Client: The target is a eukaryotic thioredoxin: MLSVATKEEFDSIIAETKTLIVVDFFATWCGPCRAIAPELERWSKAYEGEVLFLKIDVDENEDAAEEADISAMPSFHFYKNGEKIDEVVGANKDVIEGKIKELK
The starting minibinder is: QHLTPRERELYRDARLFLRTFLRQPPEYAELYRKIFEYRYEQYFRDDPVLRRIGEAVFEIMDAA

Computed backbone of the complex, before any changes:
């Protein structure tokens, strides 16, 4: 699962990637973020080649978090073909995986 | 005194949040405020002990 530390790198990946991208906006002081992280690692392996999983630590990549208008954490943003197409607020595994299967 | 495990974790997370906030450039203050407002509503408001902790976080953020 790829950590993206700068807004410039984030924007480049969004523009260049043709598959579904799932972006996990998190922080180390966010308990639910820590709790769902193992599931995202499993999905990253299970959907390898179909879905690209990114994680953004809001304390390391504040500019990306601001542009994404983050307030809920974790927040999961879904991108395809350079555009944000959906989001899920909160650590709801069933909802997140349902979106992955729908949008991939 | 006798915090539940959940209360103890949230208290620790609130202290880490504040430490991070106080070290960030002031241009990110709105980002951090929005984030903690959401956390307060979700995790702090409805527990009397955590509510007081969350209110202290807001007081510190407002004073900075």
């Amino acid at each position: 699962m790829l950590s993206v530390a700068t807004k410039e790198e984030f924007d480049s990946i969004i523009a260049e990637t043709k598959t579904l991208i799932v972006v996990d906006f998190f922080a180390t002081w966010c308990g639910p973020c820590r709790a769902i992280a193992p599931e995202l690692e499993r999905w990253s392996k299970a959907y390898e080649g179909e879905v690209l999983f990114l994680k953004i630590d809001v304390d390391e990549n504040e500019d990306a978090a601001e542009e994404a208008d983050i307030s809920a954490m974790p927040s999961f943003h879904f991108y395809k073909n350079g555009e944000k197409i959906d989001e899920v607020v909160g650590a709801n595994k069933d909802v997140i995986e349902g979106k992955i299967k729908e949008l991939k | 005194q006798h915090l539940t495990p959940r209360e103890r974790e949230l208290y620790r997370d609130a202290r880490l949040f504040l430490r991070t906030f106080l070290r960030q450039p002031p241009e990110y203050a709105e980002l951090y405020r929005k984030i903690f407002e959401y956390r307060y509503e979700q995790y702090f408001r409805d527990d009397p002990v955590l509510r007081r902790i969350g209110e202290a976080v807001f007081e510190i953020m407002d004073a900075a």

Consultant: All structures and outcomes here are model predictions, untested by experiment.

Client: The binder's Y28, on helix 2, lies against the target's E62, D63 and E66 and hydrogen-bonds to D63. Is Y28→I predicted to bind better, worse or the same?

Consultant: Far worse, and the model cannot place it reliably. Isoleucine probably lacks the reach and polar tip this acidic patch favors.

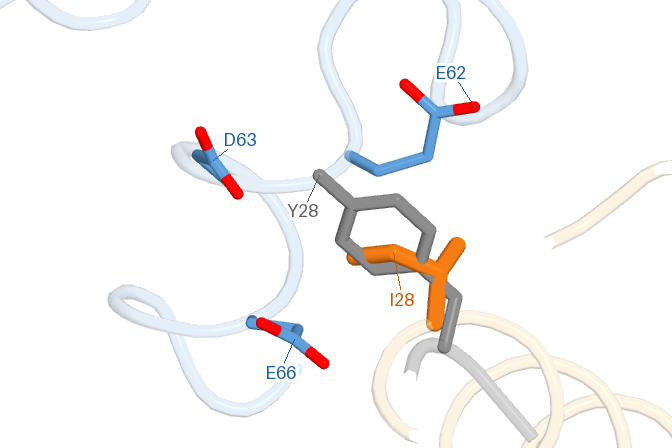
Y28→I overlaid on the earlier pose near E62, D63 and E66, with the old side chain gray, the new one orange and target residues blue. The close-ups each come from a single predicted structure, whose polar contacts are dashed; the text follows the consensus of the predictions, so the two can differ.

Client: Evaluate R15→L/L31→R/R39→M. R15 has no stable target contact, L31 touches the target's E62, A65 and E66, and R39 rests on its W29.

Consultant: Predicted affinity rises greatly, making this the working design. R31 forms a salt bridge with E66, M39 meets the target's P32 and M73, and L15 makes no lasting contact. The binder's Y32 gains W29, while its K34 loses a salt bridge to D69. Charge pairing and nonpolar packing may both help, but no substitution can take sole credit.

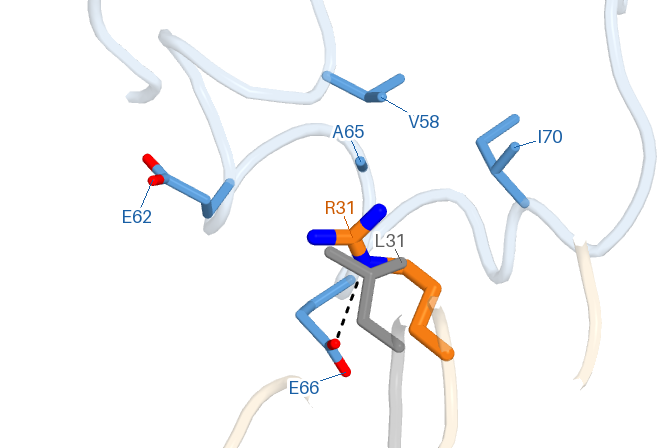
L31→R beside the target's E62, A65, E66 and I70.

Client: What is the expected effect of D13→S/Y32→T/K34→V? D13, on helix 1, touches the target's W29, hydrogen-bonds to its G31 backbone and pairs with its R34. Y32 contacts W29 and hydrogen-bonds to D59; K34 touches S71.

Consultant: Binding is expected to fall sharply, with no dependable pose. Losing an acid and an aromatic ring could each contribute.

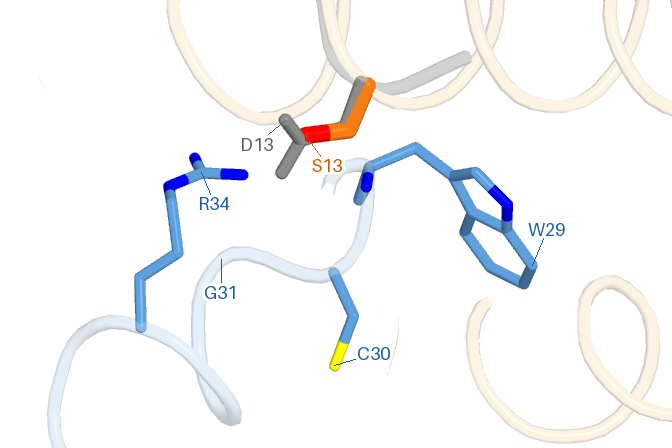
D13→S overlaid on the earlier pose near the target's W29, G31 and R34.

Client: Is binding gained or reduced with Y28→R? The tyrosine sits against the target's E62 and E66 and hydrogen-bonds to D63.

Consultant: Neither; predicted binding is about level, so tyrosine stays. R28 forms a salt bridge with E62, but the binder's R31 loses its bridge to E66, and its T20 leaves D59. The gains and losses may cancel.

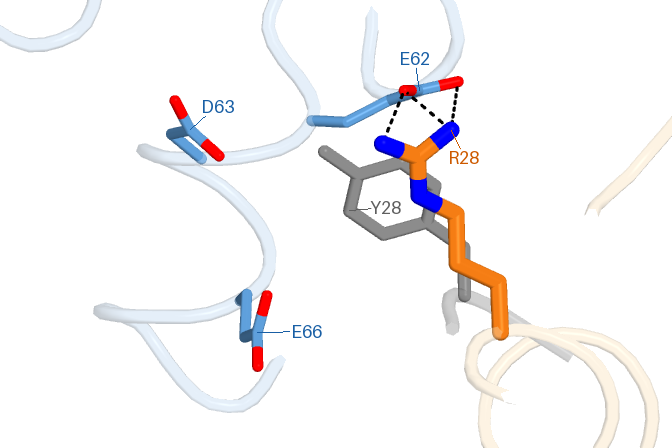
Y28→R beside the target's E62, D63 and E66.

Client: Does E27→S, on helix 2, sacrifice binding strength? E27 only grazes the target's E66.

Consultant: No, predicted strength is roughly preserved. Serine also just brushes E66, suggesting a peripheral position. The working design keeps E27.

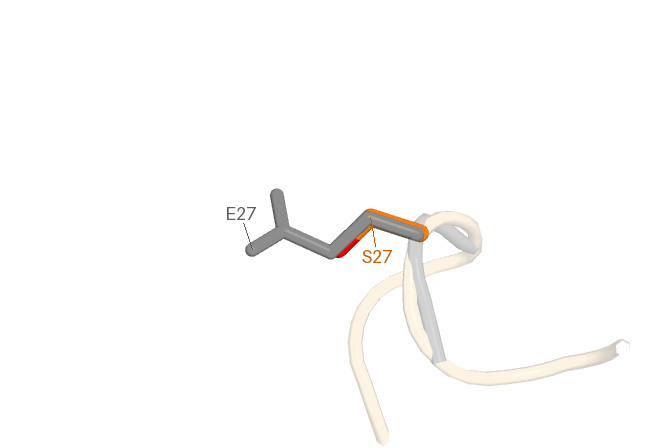
E27→S, with no target residue near enough to draw.

Client: How does Y28→Q compare with the working design, whose tyrosine spans the target's E62, D63 and E66?

Consultant: It is predicted to be worse. Q28 hardly reaches E66, R31 loses that residue, and the binder's Y32 loses W29. Glutamine offers neither tyrosine's broad ring nor arginine's charge, which may explain the drop.

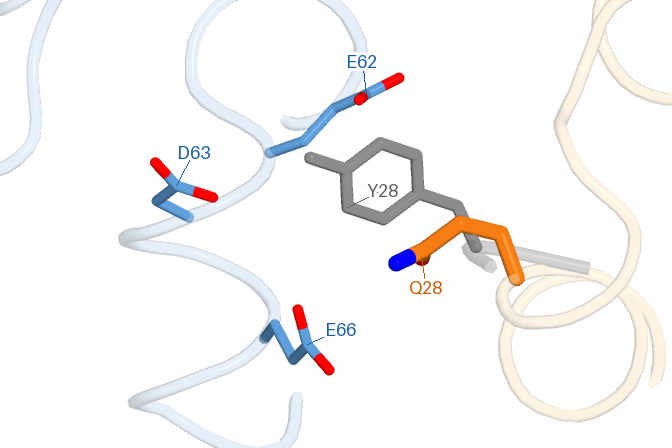
Y28→Q beside the target's E62, D63 and E66.

Client: Assess F17→A. This helix 1 phenylalanine leans on the target's W29.

Consultant: Computed affinity decreases steeply. Alanine still touches W29, but the binder's M39 loses M73. A methyl group presumably covers far less of the tryptophan than a ring does.

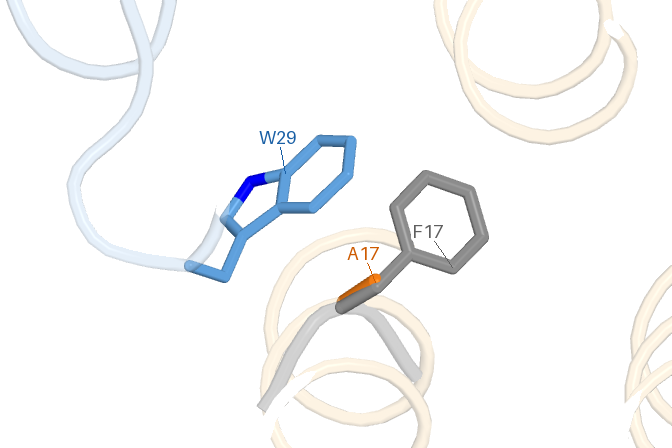
F17→A beside the target's W29.

Client: What should I expect from F17→R, at that same contact with W29?

Consultant: Much weaker predicted binding, and no credible placement. Arginine is large, so size alone seems insufficient; the site probably favors a nonpolar ring.

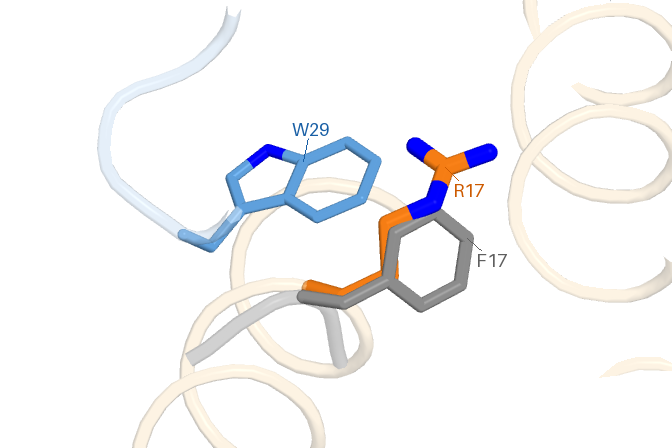
F17→R beside the target's W29.

Client: Do we gain or lose with F17→R/Y32→V/K34→F? F17 and Y32 both touch the target's W29, Y32 bonds to D59, and K34 meets S71.

Consultant: We lose heavily in the prediction, and the pose is uncertain. F17→R does that alone, so this mutant says little about the other substitutions.

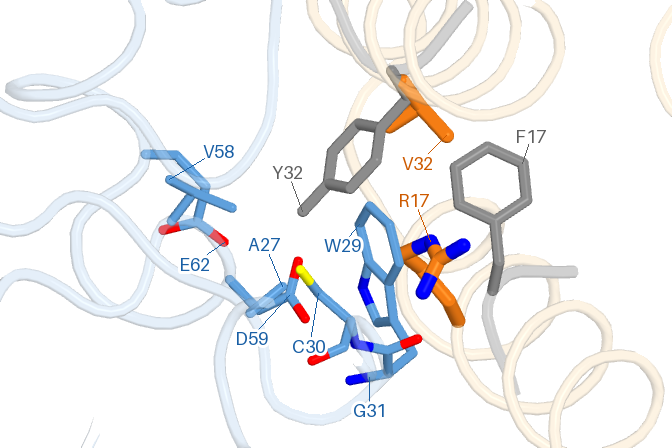
Y32→V and F17→R overlaid on the earlier pose near the target's W29, D59 and E62.

Client: Does D13→T/Y32→L/K34→Q cost strength? The original residues engage the target's W29, G31, R34, D59 and S71.

Consultant: Yes, the predicted cost is large, with no settled binding arrangement. Threonine cannot form a salt bridge with R34, and leucine cannot hydrogen-bond to D59, though neither effect is isolated.

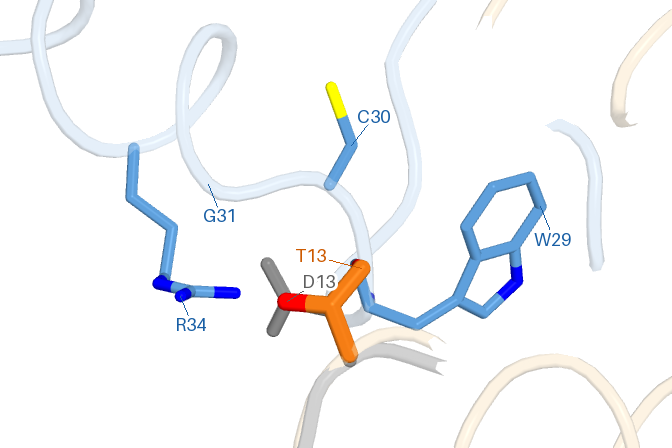
D13→T overlaid on the earlier pose near the target's W29, G31 and R34.

Client: Is E9→D/R31→M/M39→F better, worse or the same? E9, on helix 1, pairs with the target's R34, R31 pairs with its E66, and M39 touches its P32 and M73.

Consultant: About the same by prediction, so it isn't adopted. D9 loses steady contact, M31 lies along A65 and E66, and F39 meets W29 and P32, while the binder's Y32 leaves W29. New packing may offset the lost salt bridges.

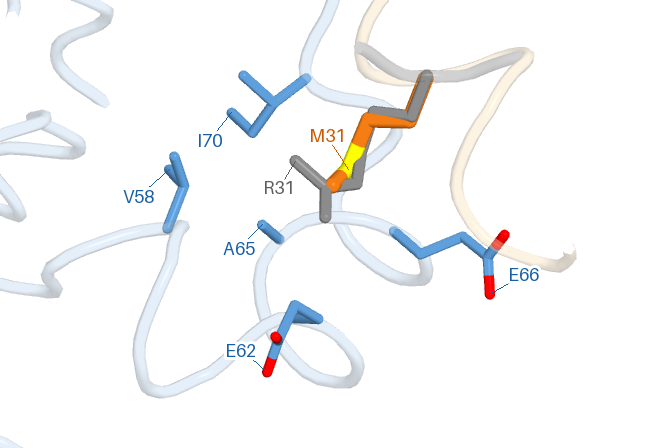
R31→M beside the target's E62, A65, E66 and I70.

Client: Evaluate D13→I alone, replacing the aspartate that meets the target's W29, G31 and R34.

Consultant: Modelled affinity drops greatly, and no trustworthy pose emerges. Isoleucine can neither pair with R34 nor accept a side-chain hydrogen bond, a likely mismatch for this polar spot.

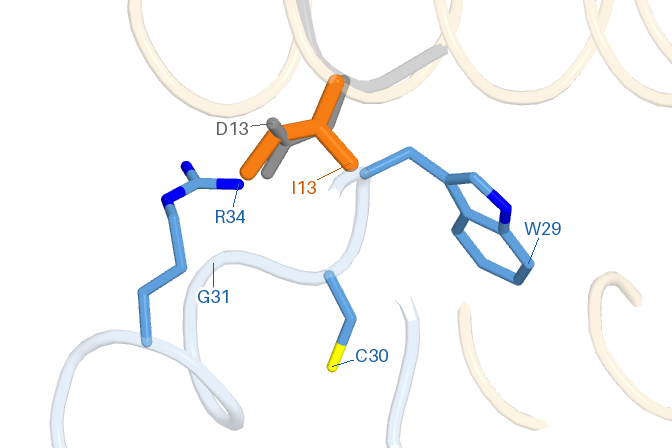
D13→I overlaid on the earlier pose near the target's W29, G31 and R34.

Client: And the expected effect of D13→Q, against those same target residues?

Consultant: It is expected to diminish binding severely. Q13 keeps the G31 backbone hydrogen bond but loses R34 and W29. The binder's Y32 also leaves W29, and its M39 shifts from P32 and M73 onto W29. Polarity alone seems insufficient; aspartate's charge and compact shape probably matter.

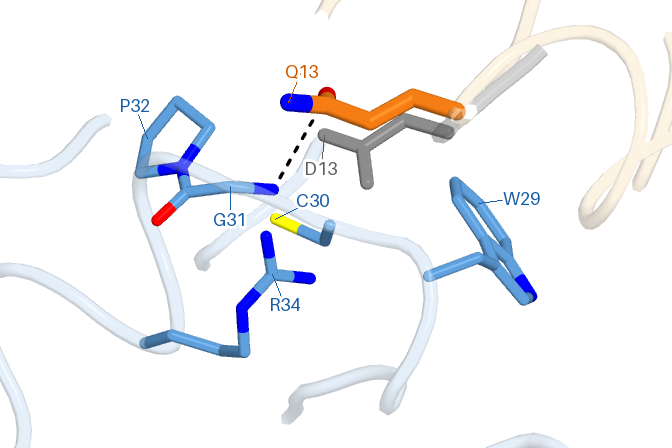
D13→Q beside the target's W29, G31, P32 and R34.

Client: Is binding gained or reduced by R31→W? The arginine has a salt bridge with the target's E66.

Consultant: Greatly reduced, the model predicts, and it finds no convincing pose. Methionine is tolerated here alongside other changes, so rigid bulk may be the problem as much as lost charge.

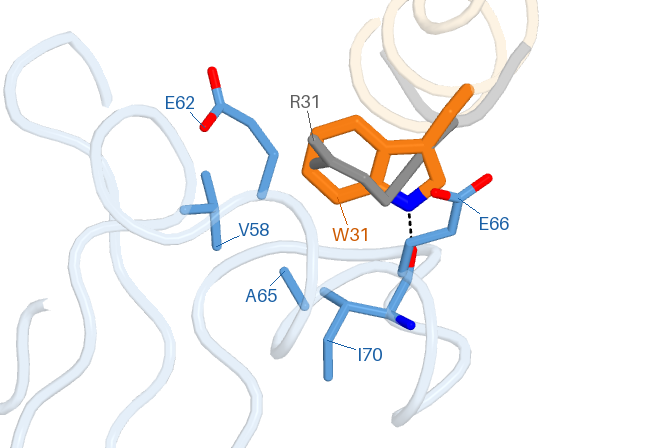
R31→W beside the target's E62, A65, E66 and I70.

Client: Does F17→K/Q24→L/Y32→M give up strength? F17 touches the target's W29, Q24 in the loop skims D59 and E62, and Y32 contacts W29 and D59.

Consultant: Yes, a great deal in the prediction, leaving the placement unresolved. Removing both rings from W29 is a plausible cause, though individual effects are unclear.

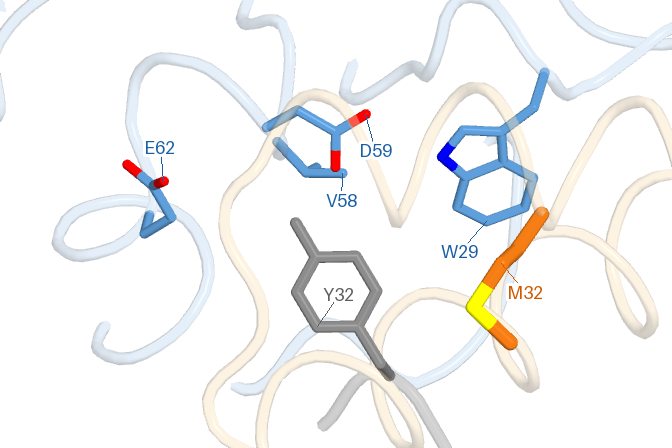
Y32→M overlaid on the earlier pose near the target's W29, D59 and E62.

Client: Where does R31→N stand against the working design, with its bridge to the target's E66?

Consultant: It is predicted to be far worse. N31 hydrogen-bonds to the target's I70 backbone but loses E66, and the binder's Y32 loses W29. Asparagine may be too short to lie along E66 as arginine and methionine do.

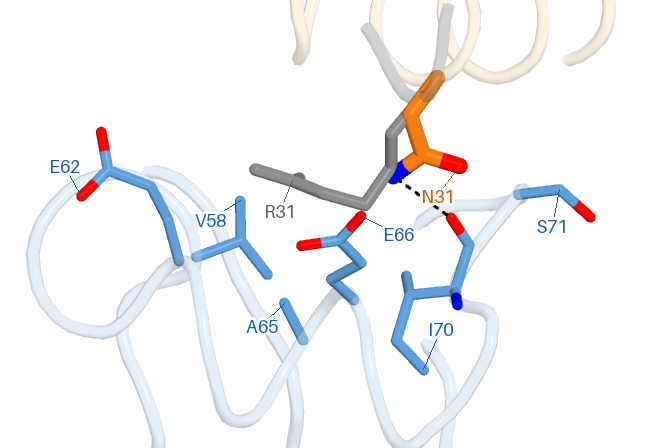
R31→N beside the target's E66, I70 and S71.

Client: Assess T20→I. This helix 1 threonine rests against the target's D59.

Consultant: Predicted affinity increases, and this becomes the working design. I20 keeps the D59 contact, and the binder's L16 gains the target's T28, although D13 loses its hydrogen bond to G31. The larger nonpolar side chain may seat this helix more snugly.

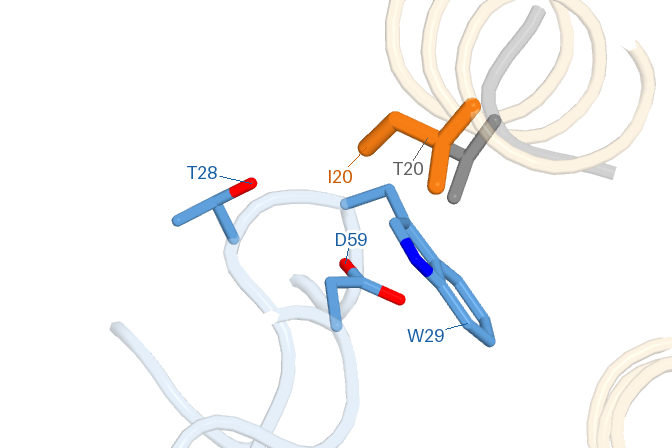
T20→I beside the target's T28, W29 and D59.

Client: What is expected of I35→Y? I35, on helix 2, nestles among the target's W29, I70, S71 and M73.

Consultant: Diminished binding is predicted. Y35 keeps those contacts and adds V58, while M39 gains W29. However, the binder's Y28 loses D63 and E66, and its R31 loses D69. The bigger ring probably nudges the helix away from those acids.

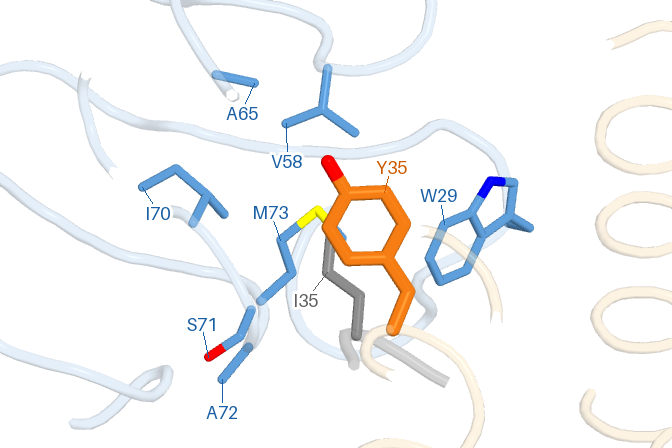
I35→Y beside the target's W29, V58, I70, S71 and M73.

Client: Do we gain or lose with T4→N/Q24→R/I35→Y? T4 sits in a loop without steady target contact, Q24 grazes the target's D59 and E62, and I35 occupies the patch by W29 and M73.

Consultant: Predicted binding is reduced. N4 stays uninvolved, R24 forms a salt bridge with E62, and the binder's Y32 hydrogen-bonds there too. But Y35 again reaches V58 while Y28 loses D63 and E66, so the additions apparently cannot offset the tyrosine.

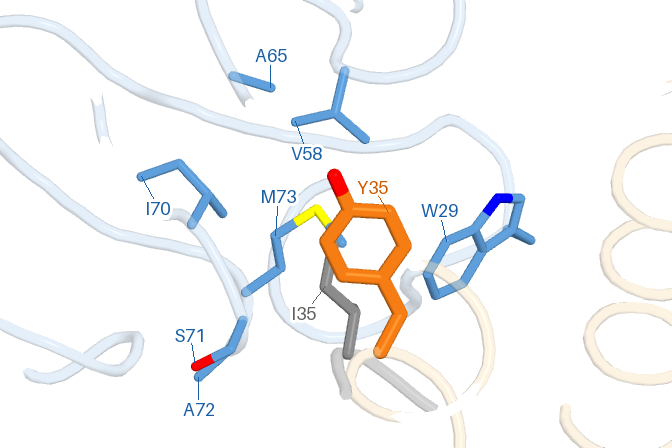
I35→Y, within the combined mutant, beside the target's W29, V58, I70 and M73.

Client: Which design is best overall?

Consultant: The one carrying R15→L/T20→I/L31→R/R39→M, predicted to bind far better than the start: QHLTPRERELYRDALLFLRIFLRQPPEYAERYRKIFEYMYEQYFRDDPVLRRIGEAVFEIMDAA

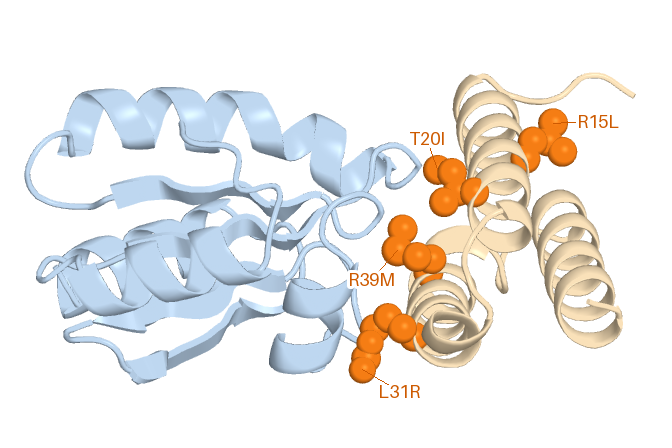
The final complex, with the target pale blue, the binder pale orange and side chains changed from the start as orange spheres.

Client: What does this target want from a binder?

Consultant: The predictions favor nonpolar cover around the target's W29, flanked by matching charges. On the binder, that means an aromatic F17, a compact I35 and isoleucine at 20 beside D59. Y32 also looks worth keeping, though it changes only in combinations.

Aspartate is favored at binder position 13, facing the target's R34. Toward the target's acidic stretch, tyrosine or arginine suits position 28. Position 31 seems to need a long, flexible side chain; in the final model, arginine pairs with E66 and D69. Methionine or phenylalanine appears acceptable at 39, on evidence from combined substitutions.

The predictions argue against neutral replacements for D13, small or basic residues at 17, isoleucine or glutamine at 28, tryptophan or asparagine at 31, and tyrosine at 35. A new contact is worth little if it displaces those around it.